Design review of a minibinder against a Dyadobacter acetyltransferase

The target was an acetyltransferase (GNAT) domain-containing protein from Dyadobacter.

Target sequence: MDSIEIHNVNADDTLEIRHEVLWPDKPRNFVKVPEDEHGIHFGLYFNGAMVSVISLFADNQDIRFRKFATLPGFQGKGLGSKLLQHALTYTQAQGYTRMWCDARAEALGFYERFKFEKCSEPFFKEQIEYYKIQRML

Starting binder: MTEEEEEELKKALARLYASLVFGRYSEDDNQPDMDDMVDFYMETYTKEEIEELVEERKEILKR

Co-folded model of the target and the binder:
């Protein structure tokens, strides 16, 4: 039987997965977030190995998630989805009122399953279309 | 073609599309779990619709 555990981790613990998944061709420092010292970071462990990470950054009653990243190779297990749901449950329990992030246009349908909605006009990074998305907590 | 073979082809297309959209780009702040995206595409689209998405994306990537 597979083991899935989610733990609070230090920012530095997330860097390897951030790097491998998000920017493997860039220096490790590129994946750091200036606010990492004050962020809340979670790692999902599958059979004892960390495979998914997410970082939360509060501003008053709002909370932003960044650097959501999951190693590939685990289709049908919903590992990234489990971690995102954990972050939602945690932030609701902590009393935050809104979660938001930047999202690729092609992921909007996926995030809608977690009740996120667009809250900005489209913006582009290197020809790639993004929106800010949000949900009430 | 068997049902299993059809399913495998659809999954290969879904993986290809997810890779074309989310792979090898820079500056991404968040990346959904690629396996979750494949599962999402498998549940949401037909094989033929994924084929169309792949072809559209390839055209965009050509410039």
């Amino acid at each position: 039987m597979d083991s899935i555990e989610i733990h609070n981790v230090n920012a530095d613990d997330t860097l390897e997965i951030r790097h491998e998944v998000l920017w493997p061709d860039k220096p490790r420092n590129f994946v750091k977030v200036p606010e990492d010292e004050h962020g809340i970071h979670f790692g999902l462990y599958f059979n004892g190995a960390m495979v998914s990470v997410i970082s939360l950054f509060a501003d008053n009653q709002d909370i932003r998630f960044r650097k959501f990243a999951t190693l590939p190779g685990f289709q049908g297990k919903g590992l990234g989805s489990k971690l995102l749901q954990h972050a939602l449950t945690y932030t609701q329990a902590q009393g935050y009122t809104r979660m938001w992030c930047d999202a690729r246009a092609e992921a909007l349908g996926f995030y809608e399953r977690f009740k996120f909605e667009k809250c900005s006009e489209p913006f582009f990074k290197e020809q790639i279309e993004y929106y800010k998305i949000q949900r009430m907590l | 073609m068997t049902e299993e073979e059809e399913e495998e082809l659809k999954k290969a297309l879904a993986r290809l599309y997810a890779s074309l959209v989310f792979g090898r780009y820079s500056e991404d702040d968040n990346q959904p779990d690629m396996d979750d995206m494949v599962d999402f595409y498998m549940e949401t689209y037909t094989k033929e619709e994924i084929e169309e998405l792949v072809e559209e994306r390839k055209e965009i990537l050509k410039r």

Every structure and binding outcome described here was predicted by computation, and none was measured.

With I60R, predicted binding came out far weaker than for the starting design. The binder's Ile60, in helix 3, had no lasting contact with the target, yet the mutant could not be placed reliably. No lost contact explained this, though the charged side chain may have disturbed the binder's own packing. The starting design remained the incumbent.

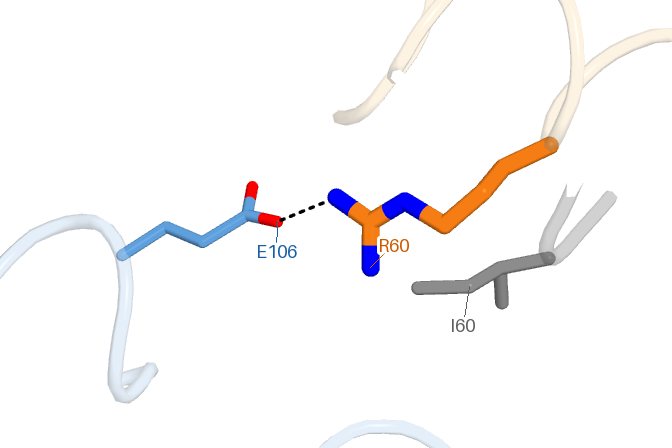
I60R near target Glu106, with the old side chain in gray, the new one in orange and the target in blue. In every panel, a dashed line is a polar contact in that particular model; the text counts only contacts that most of the models share.

One would expect the Y25G and Q31V mutant to bind more weakly than the incumbent. In the binder's loop, Tyr25 had rested against target Ile128, whereas glycine only grazed Trp23 and Glu126. Val31 kept the backbone hydrogen bond with target Phe68 and added contact with Leu22. Some contacts formed elsewhere, but binder Val21 lost its hold on target Arg104 and Glu106. Neither substitution could be blamed alone, and both were dropped.

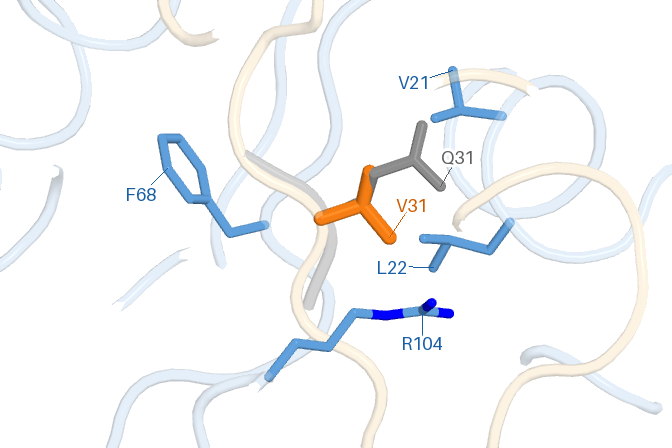
Q31V with target Val21, Leu22, Phe68 and Arg104.

The S26Y and Y41F mutant was predicted to bind more avidly than the incumbent, and it replaced it. In the loop, Ser26 had brushed target Trp23 and Lys26, and tyrosine brushed Trp23 and Ile128. Position 41, in helix 2, scarcely reached target Glu106 with either ring. These marginal contacts did not explain the gain.

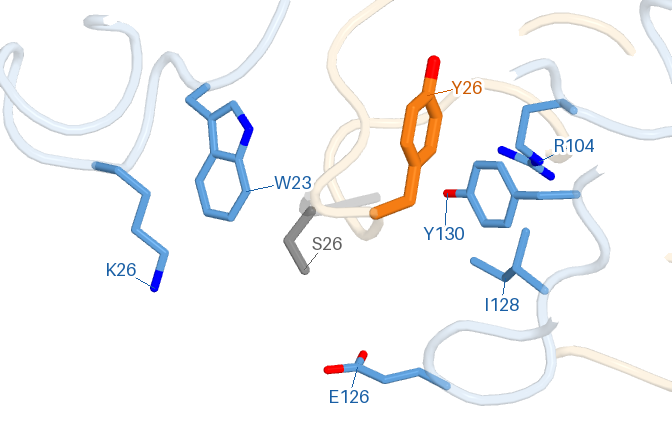
S26Y with target Trp23, Lys26, Ile128 and their neighbours.

E27T was a predicted gain for binding and was kept. The loop's Glu27 had lain against target Trp23, while threonine made only glancing contact with Trp23 and Tyr130. The benefit may have come from removing a long, charged side chain from an already acidic loop, since no firm contact was added.

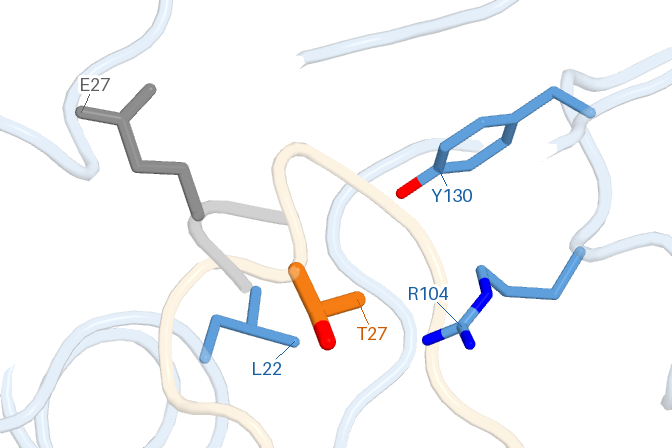
E27T with target Leu22, Arg104 and Tyr130, the old binder overlaid on the new pose.

With R24N, modelled binding came out stronger than for the incumbent, and the substitution was carried forward. Neither side chain at this loop position engaged the target steadily. Nearby, however, binder Tyr25 settled against target Ile128, and Thr27 against target Lys125 and Glu126, which suggested an indirect effect on how the loop sat.

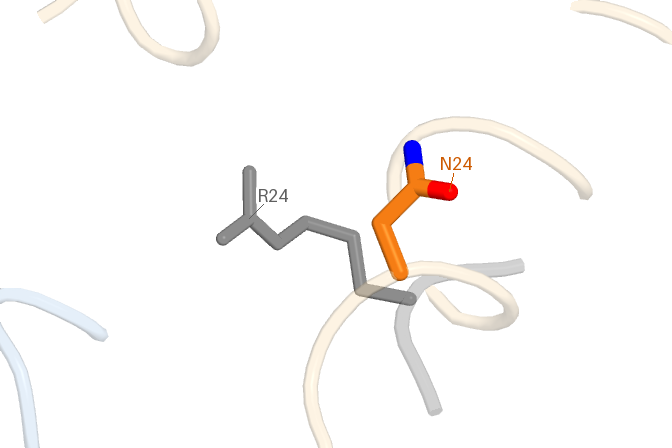
R24N, with no target residue near enough to be drawn.

One would expect the F40V mutant to bind far more weakly than the incumbent. Phe40, in helix 2, had lain against target Gly109, Phe110 and Arg113. Valine reached the same residues, but probably covered them less fully than the ring. Farther away, binder Asp28 lost its salt bridge to target Arg104 and its hydrogen bond to Tyr130, so the cost may not have been purely local. Phe40 stayed.

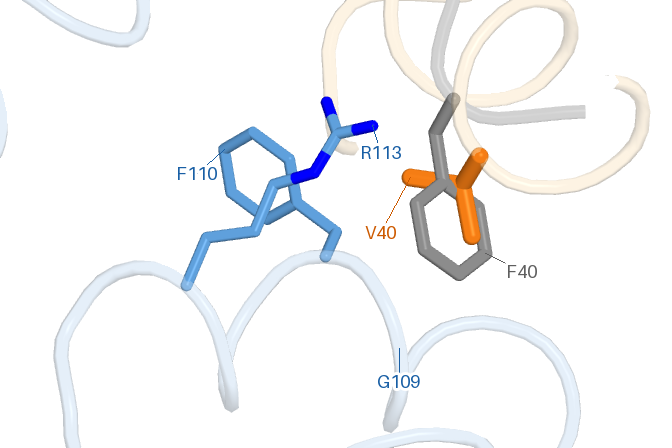
F40V with target Gly109, Phe110 and Arg113.

The R57E mutant was computed to bind far less avidly than the incumbent and was set aside. Arg57, in helix 3, had formed a salt bridge with target Glu106 while sitting close to the like-charged Arg104. With glutamate, no dependable complex emerged. The charge reversal plausibly turned attraction to Glu106 into repulsion.

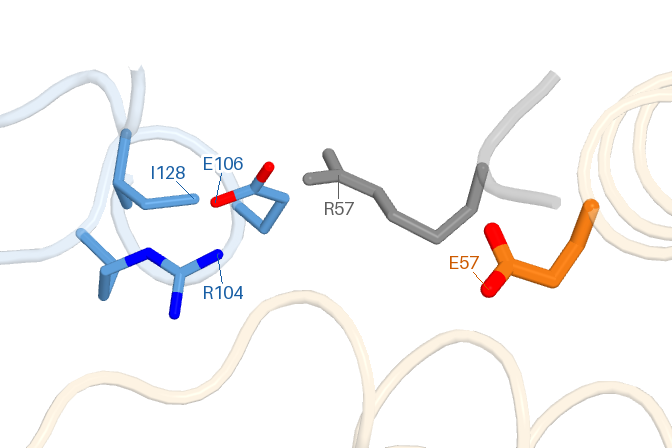
R57E overlaid on the earlier pose, with target Arg104, Glu106 and Ile128.

D33A was a large predicted loss for binding and was not kept. The loop's Asp33 had sat against target Thr70 and Gly80, hydrogen bonding to the Gly80 backbone. An alanine side chain cannot make that bond, and the mutant's placement became uncertain. This version of the binder appeared to depend on the interaction.

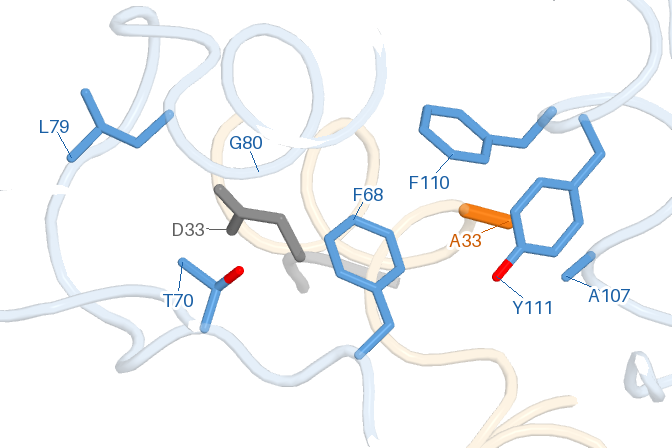
D33A overlaid on the earlier pose, with target Thr70, Leu79, Gly80 and surrounding residues.

With P32I, predicted binding came out far weaker than for the incumbent. The loop's Pro32 had nestled against target Ala107, Phe110 and Tyr111, and the mutant had no convincing binding mode. Isoleucine is also hydrophobic, so proline's compact shape or its restraint on the backbone probably mattered. Proline was retained.

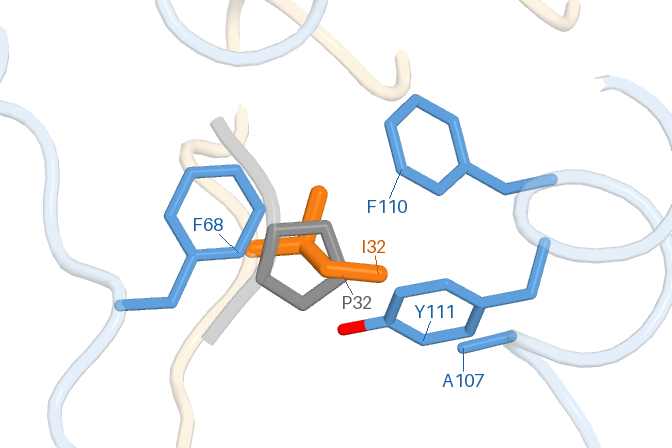
P32I with target Phe68, Ala107, Phe110 and Tyr111.

One would expect the Y25G, Y26K and D28P mutant to bind more tightly than the incumbent, and all three loop substitutions were adopted. Gly25 gave up the tyrosine's packing against target Ile128. Tyr26 had contacted target Trp23, Asp25 and Lys26, whereas the new lysine lay against Trp23 and paired its backbone with that of Leu22. Pro28 gave up the aspartate's salt bridge to target Arg104 and its hydrogen bonds to Trp23 and Tyr130, but fitted against Trp23, Lys125, Glu126 and Tyr130, with a backbone hydrogen bond to Lys67.

Binder Thr27 also shifted, leaving target Lys125 and Glu126 to pair with the Leu22 backbone. The loop seemed to have found a better seat through backbone bonding and proline packing, although no single substitution could be credited.

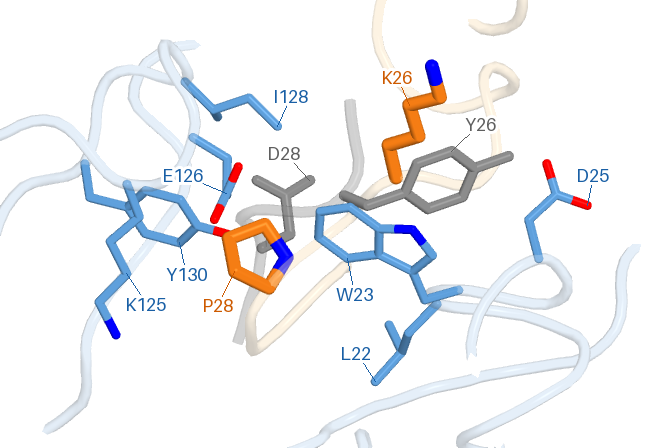
D28P and Y26K with target Leu22, Trp23, Lys125, Glu126 and Tyr130 among the residues drawn.

The T27E, Q31V and R57E mutant was predicted to bind far less avidly than the incumbent and was discarded. Binder Thr27 and Gln31 had made backbone hydrogen bonds with target Leu22 and Phe68, respectively, and Arg57 had paired with target Glu106. The new contacts could not be read with confidence. Glutamate had already been disfavored at both 27 and 57, so either could have contributed.

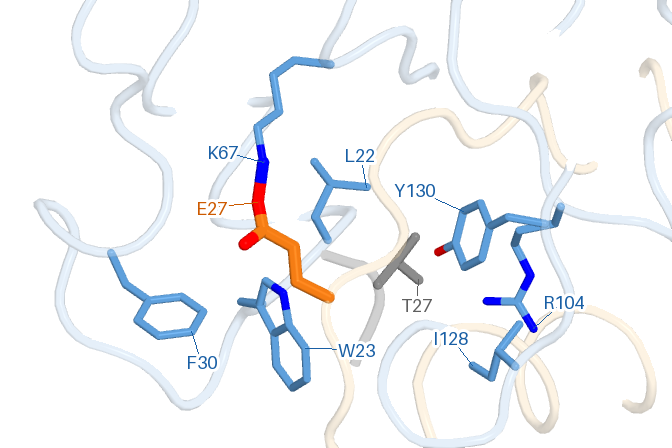
T27E with target Leu22, Trp23, Lys67, Arg104 and nearby residues.

D36H was a large computed loss for binding, and aspartate stayed. Asp36, in helix 2, had hydrogen bonded to the backbone and side chain of target Ser81 and touched Phe110. The mutant found no well-defined position. A small carboxylate suits a backbone amide and a neighbouring hydroxyl, and the bulkier, mostly neutral histidine probably could not reproduce that arrangement.

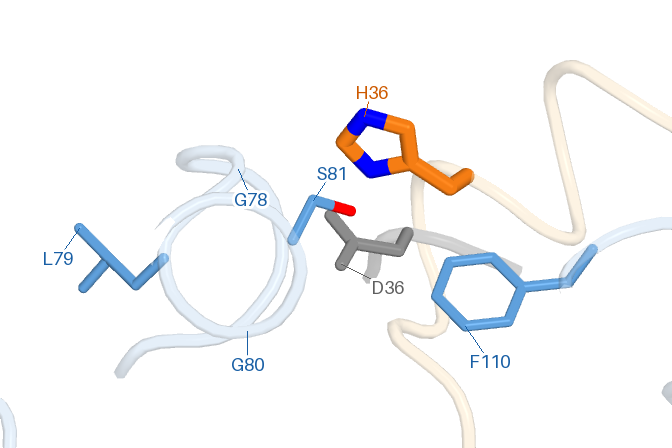
D36H with target Gly78, Leu79, Gly80, Ser81 and Phe110.

With N30K, D33T and D39N, modelled binding came out far weaker than for the incumbent, and none was kept. The loop's Asn30 had hydrogen bonded to the backbones of target Phe65, Lys67, Phe68 and Asp102. Binder Asp33 had bonded to target Gly80, while Asp39, in helix 2, only skimmed target Gly76. No trustworthy complex resulted. Lysine cannot both donate and accept hydrogen bonds as an amide does, which made N30K a suspect, but its effect was not isolated.

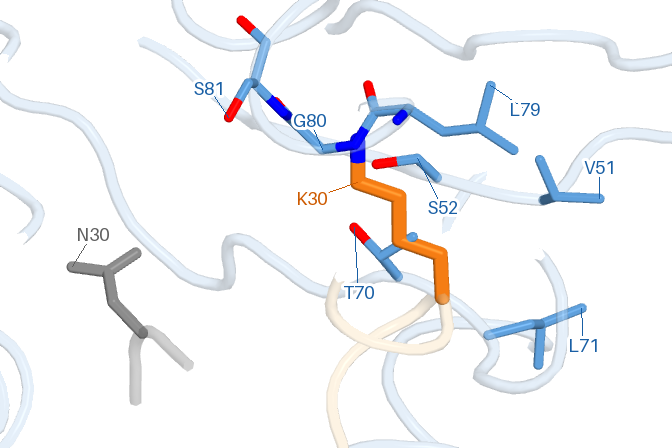
N30K overlaid on the earlier pose, with target Thr70, Leu79, Gly80, Ser81 and their neighbours.

One would expect the D33N mutant to bind more weakly than the incumbent. Asparagine stayed against target Thr70 but lost the packing and hydrogen bond with Gly80. Because the two side chains are nearly the same size, the result suggested that the charged carboxylate was the better partner for that backbone. The incumbent stood.

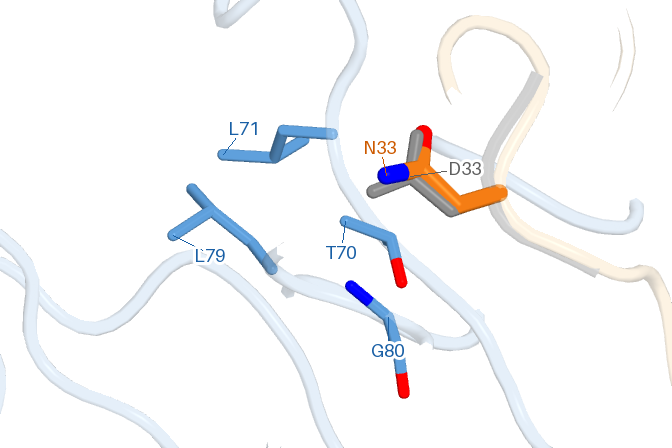
D33N with target Thr70, Leu71, Leu79 and Gly80.

The D33E mutant was predicted to bind far less avidly than the incumbent and was dropped. Where aspartate had fitted against target Thr70 and Gly80, glutamate left the binder without a reliable placement. Charge alone was apparently insufficient, and the extra methylene may have carried the carboxylate out of position.

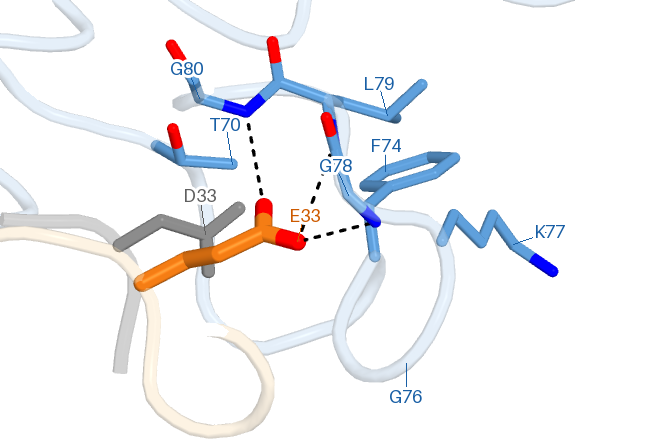
D33E with target Thr70, Phe74 and Gly76 through Gly80.

T27E was a large predicted loss for binding, so threonine remained. Thr27 had lain against target Leu22 and paired with its backbone, and the mutant gave no clear bound arrangement. This agreed with the earlier gain from the reverse substitution, and suggested that a long acidic side chain suited neither version of the loop.

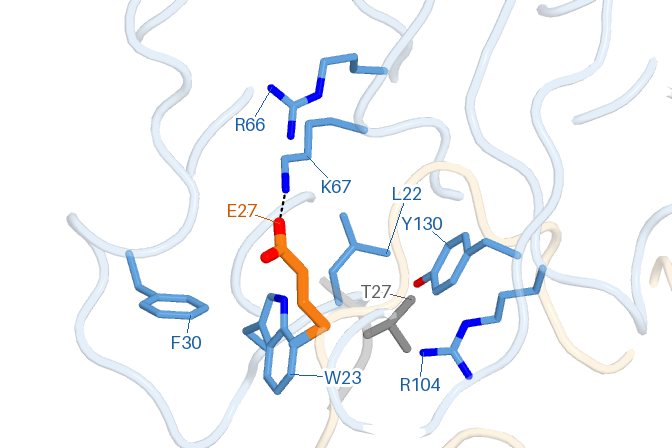
T27E with target Leu22, Trp23, Arg66, Lys67 and surrounding residues.

With Q31V, D33A and F40A, computed binding came out about equal to that of the incumbent, which stayed in place. Val31 preserved the backbone bond with target Phe68 and added contact with Leu22. Ala33 kept target Thr70 but lost Gly80, and Ala40 kept target Phe110 but lost Gly109 and Arg113. Elsewhere, binder Thr27 gained a hydrogen bond to target Arg104 and Pro32 reached target Tyr111, while binder Asn30 and Asp35 lost bonds to the target backbone.

The contacts did not fully explain this tolerance, given the earlier cost of D33A and F40V. The remodelled loop or Val31 may have compensated, and the need for Asp33 and Phe40 appeared to depend on the surrounding sequence.

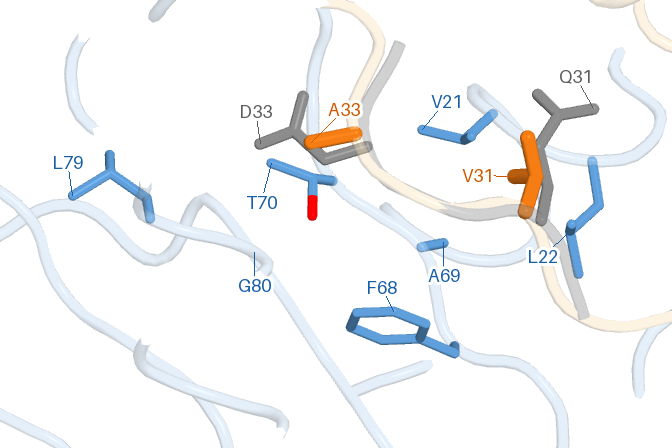
Q31V and D33A with target Leu22, Phe68, Thr70, Gly80 and adjacent residues.

One would expect the T27F, N30E and R57Y mutant to bind far more weakly than the incumbent. It put a bulky ring where threonine had met target Leu22, replaced the amide that bonded to the target backbone around Lys67, and removed the positive partner of target Glu106. The binder could not be positioned with any certainty, and the three effects could not be separated. None was adopted.

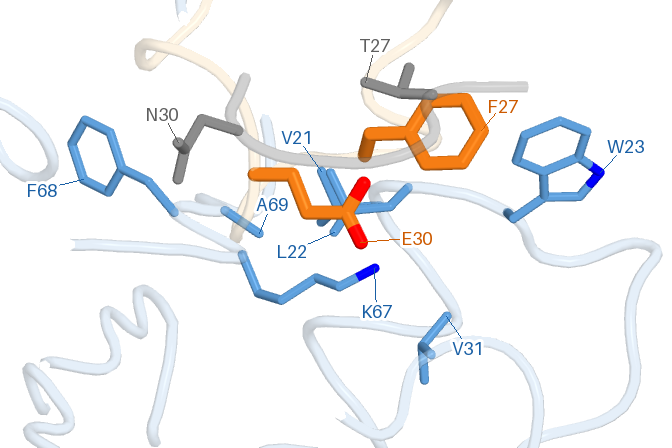
N30E and T27F overlaid on the earlier pose, with target Leu22, Trp23, Lys67, Phe68 and their neighbours.

The V21Y, T27I and R57V mutant was predicted to bind far less avidly than the incumbent and was set aside. The binder's Val21, in helix 1, had touched target Glu106 and made a backbone hydrogen bond to Arg104. Tyrosine added bulk there, Ile27 lacked the hydroxyl of the threonine beside target Leu22, and Val57 could not form the salt bridge to target Glu106. No credible complex was available to show which mattered most.

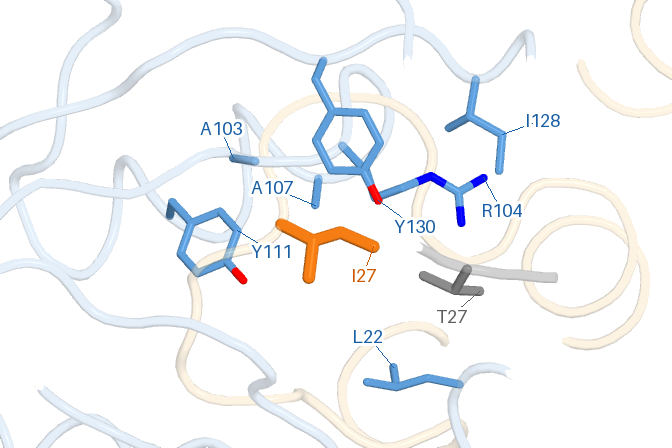
T27I overlaid on the earlier pose, with target Leu22, Arg104, Ile128, Tyr130 and nearby residues.

The best design overall was the one that emerged from Y25G, Y26K and D28P. It differed from the start by R24N, Y25G, S26K, E27T, D28P and Y41F. It was predicted to bind far better than the starting design, and its interface was modelled with confidence.

Final binder: MTEEEEEELKKALARLYASLVFGNGKTPDNQPDMDDMVDFFMETYTKEEIEELVEERKEILKR

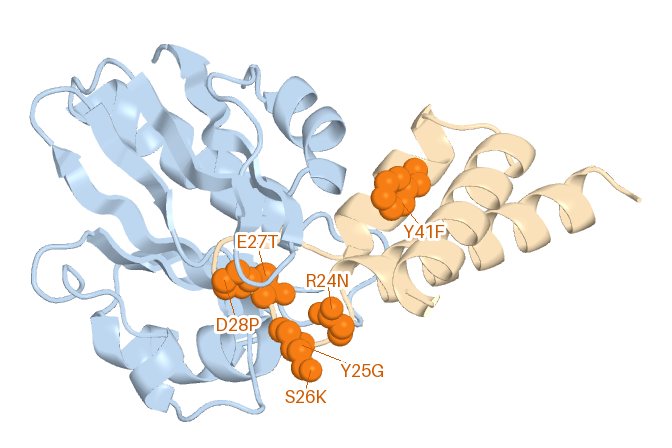
The final complex, with the target in pale blue, the binder in pale orange and the side chains that differ from the start as orange spheres.

The predictions favored a binder whose loop followed the target's backbone closely, and most of the retained changes lay at positions 24 to 28. The preferred combination had Asn24 and Gly25 leading into Lys26 and a small, polar Thr27, both backbone-paired with target Leu22, followed by Pro28 against target Trp23 and Tyr130. Further along, it kept an acidic Asp29 for target Arg66 and Lys125, the short amide of Asn30 and the backbone of residue 31 for the stretch around target Phe68, and a compact Pro32 against target Ala107 and Phe110.

They also favored aspartates at binder positions 33 and 36 for target Gly80 and Ser81, an aromatic Phe40 against target Phe110, and a positive Arg57 opposite target Glu106, where the binder's hydrophobic Val21 and Phe22 also lay. Alanine at 33 and 40 was tolerated together with Val31 in the remodelled loop, but brought no gain. The single changes that the predictions argued against were glutamate at 27 or 57, isoleucine at 32, alanine, asparagine or glutamate at 33, histidine at 36, valine at 40, and arginine at 60, even though that position had no steady contact with the target.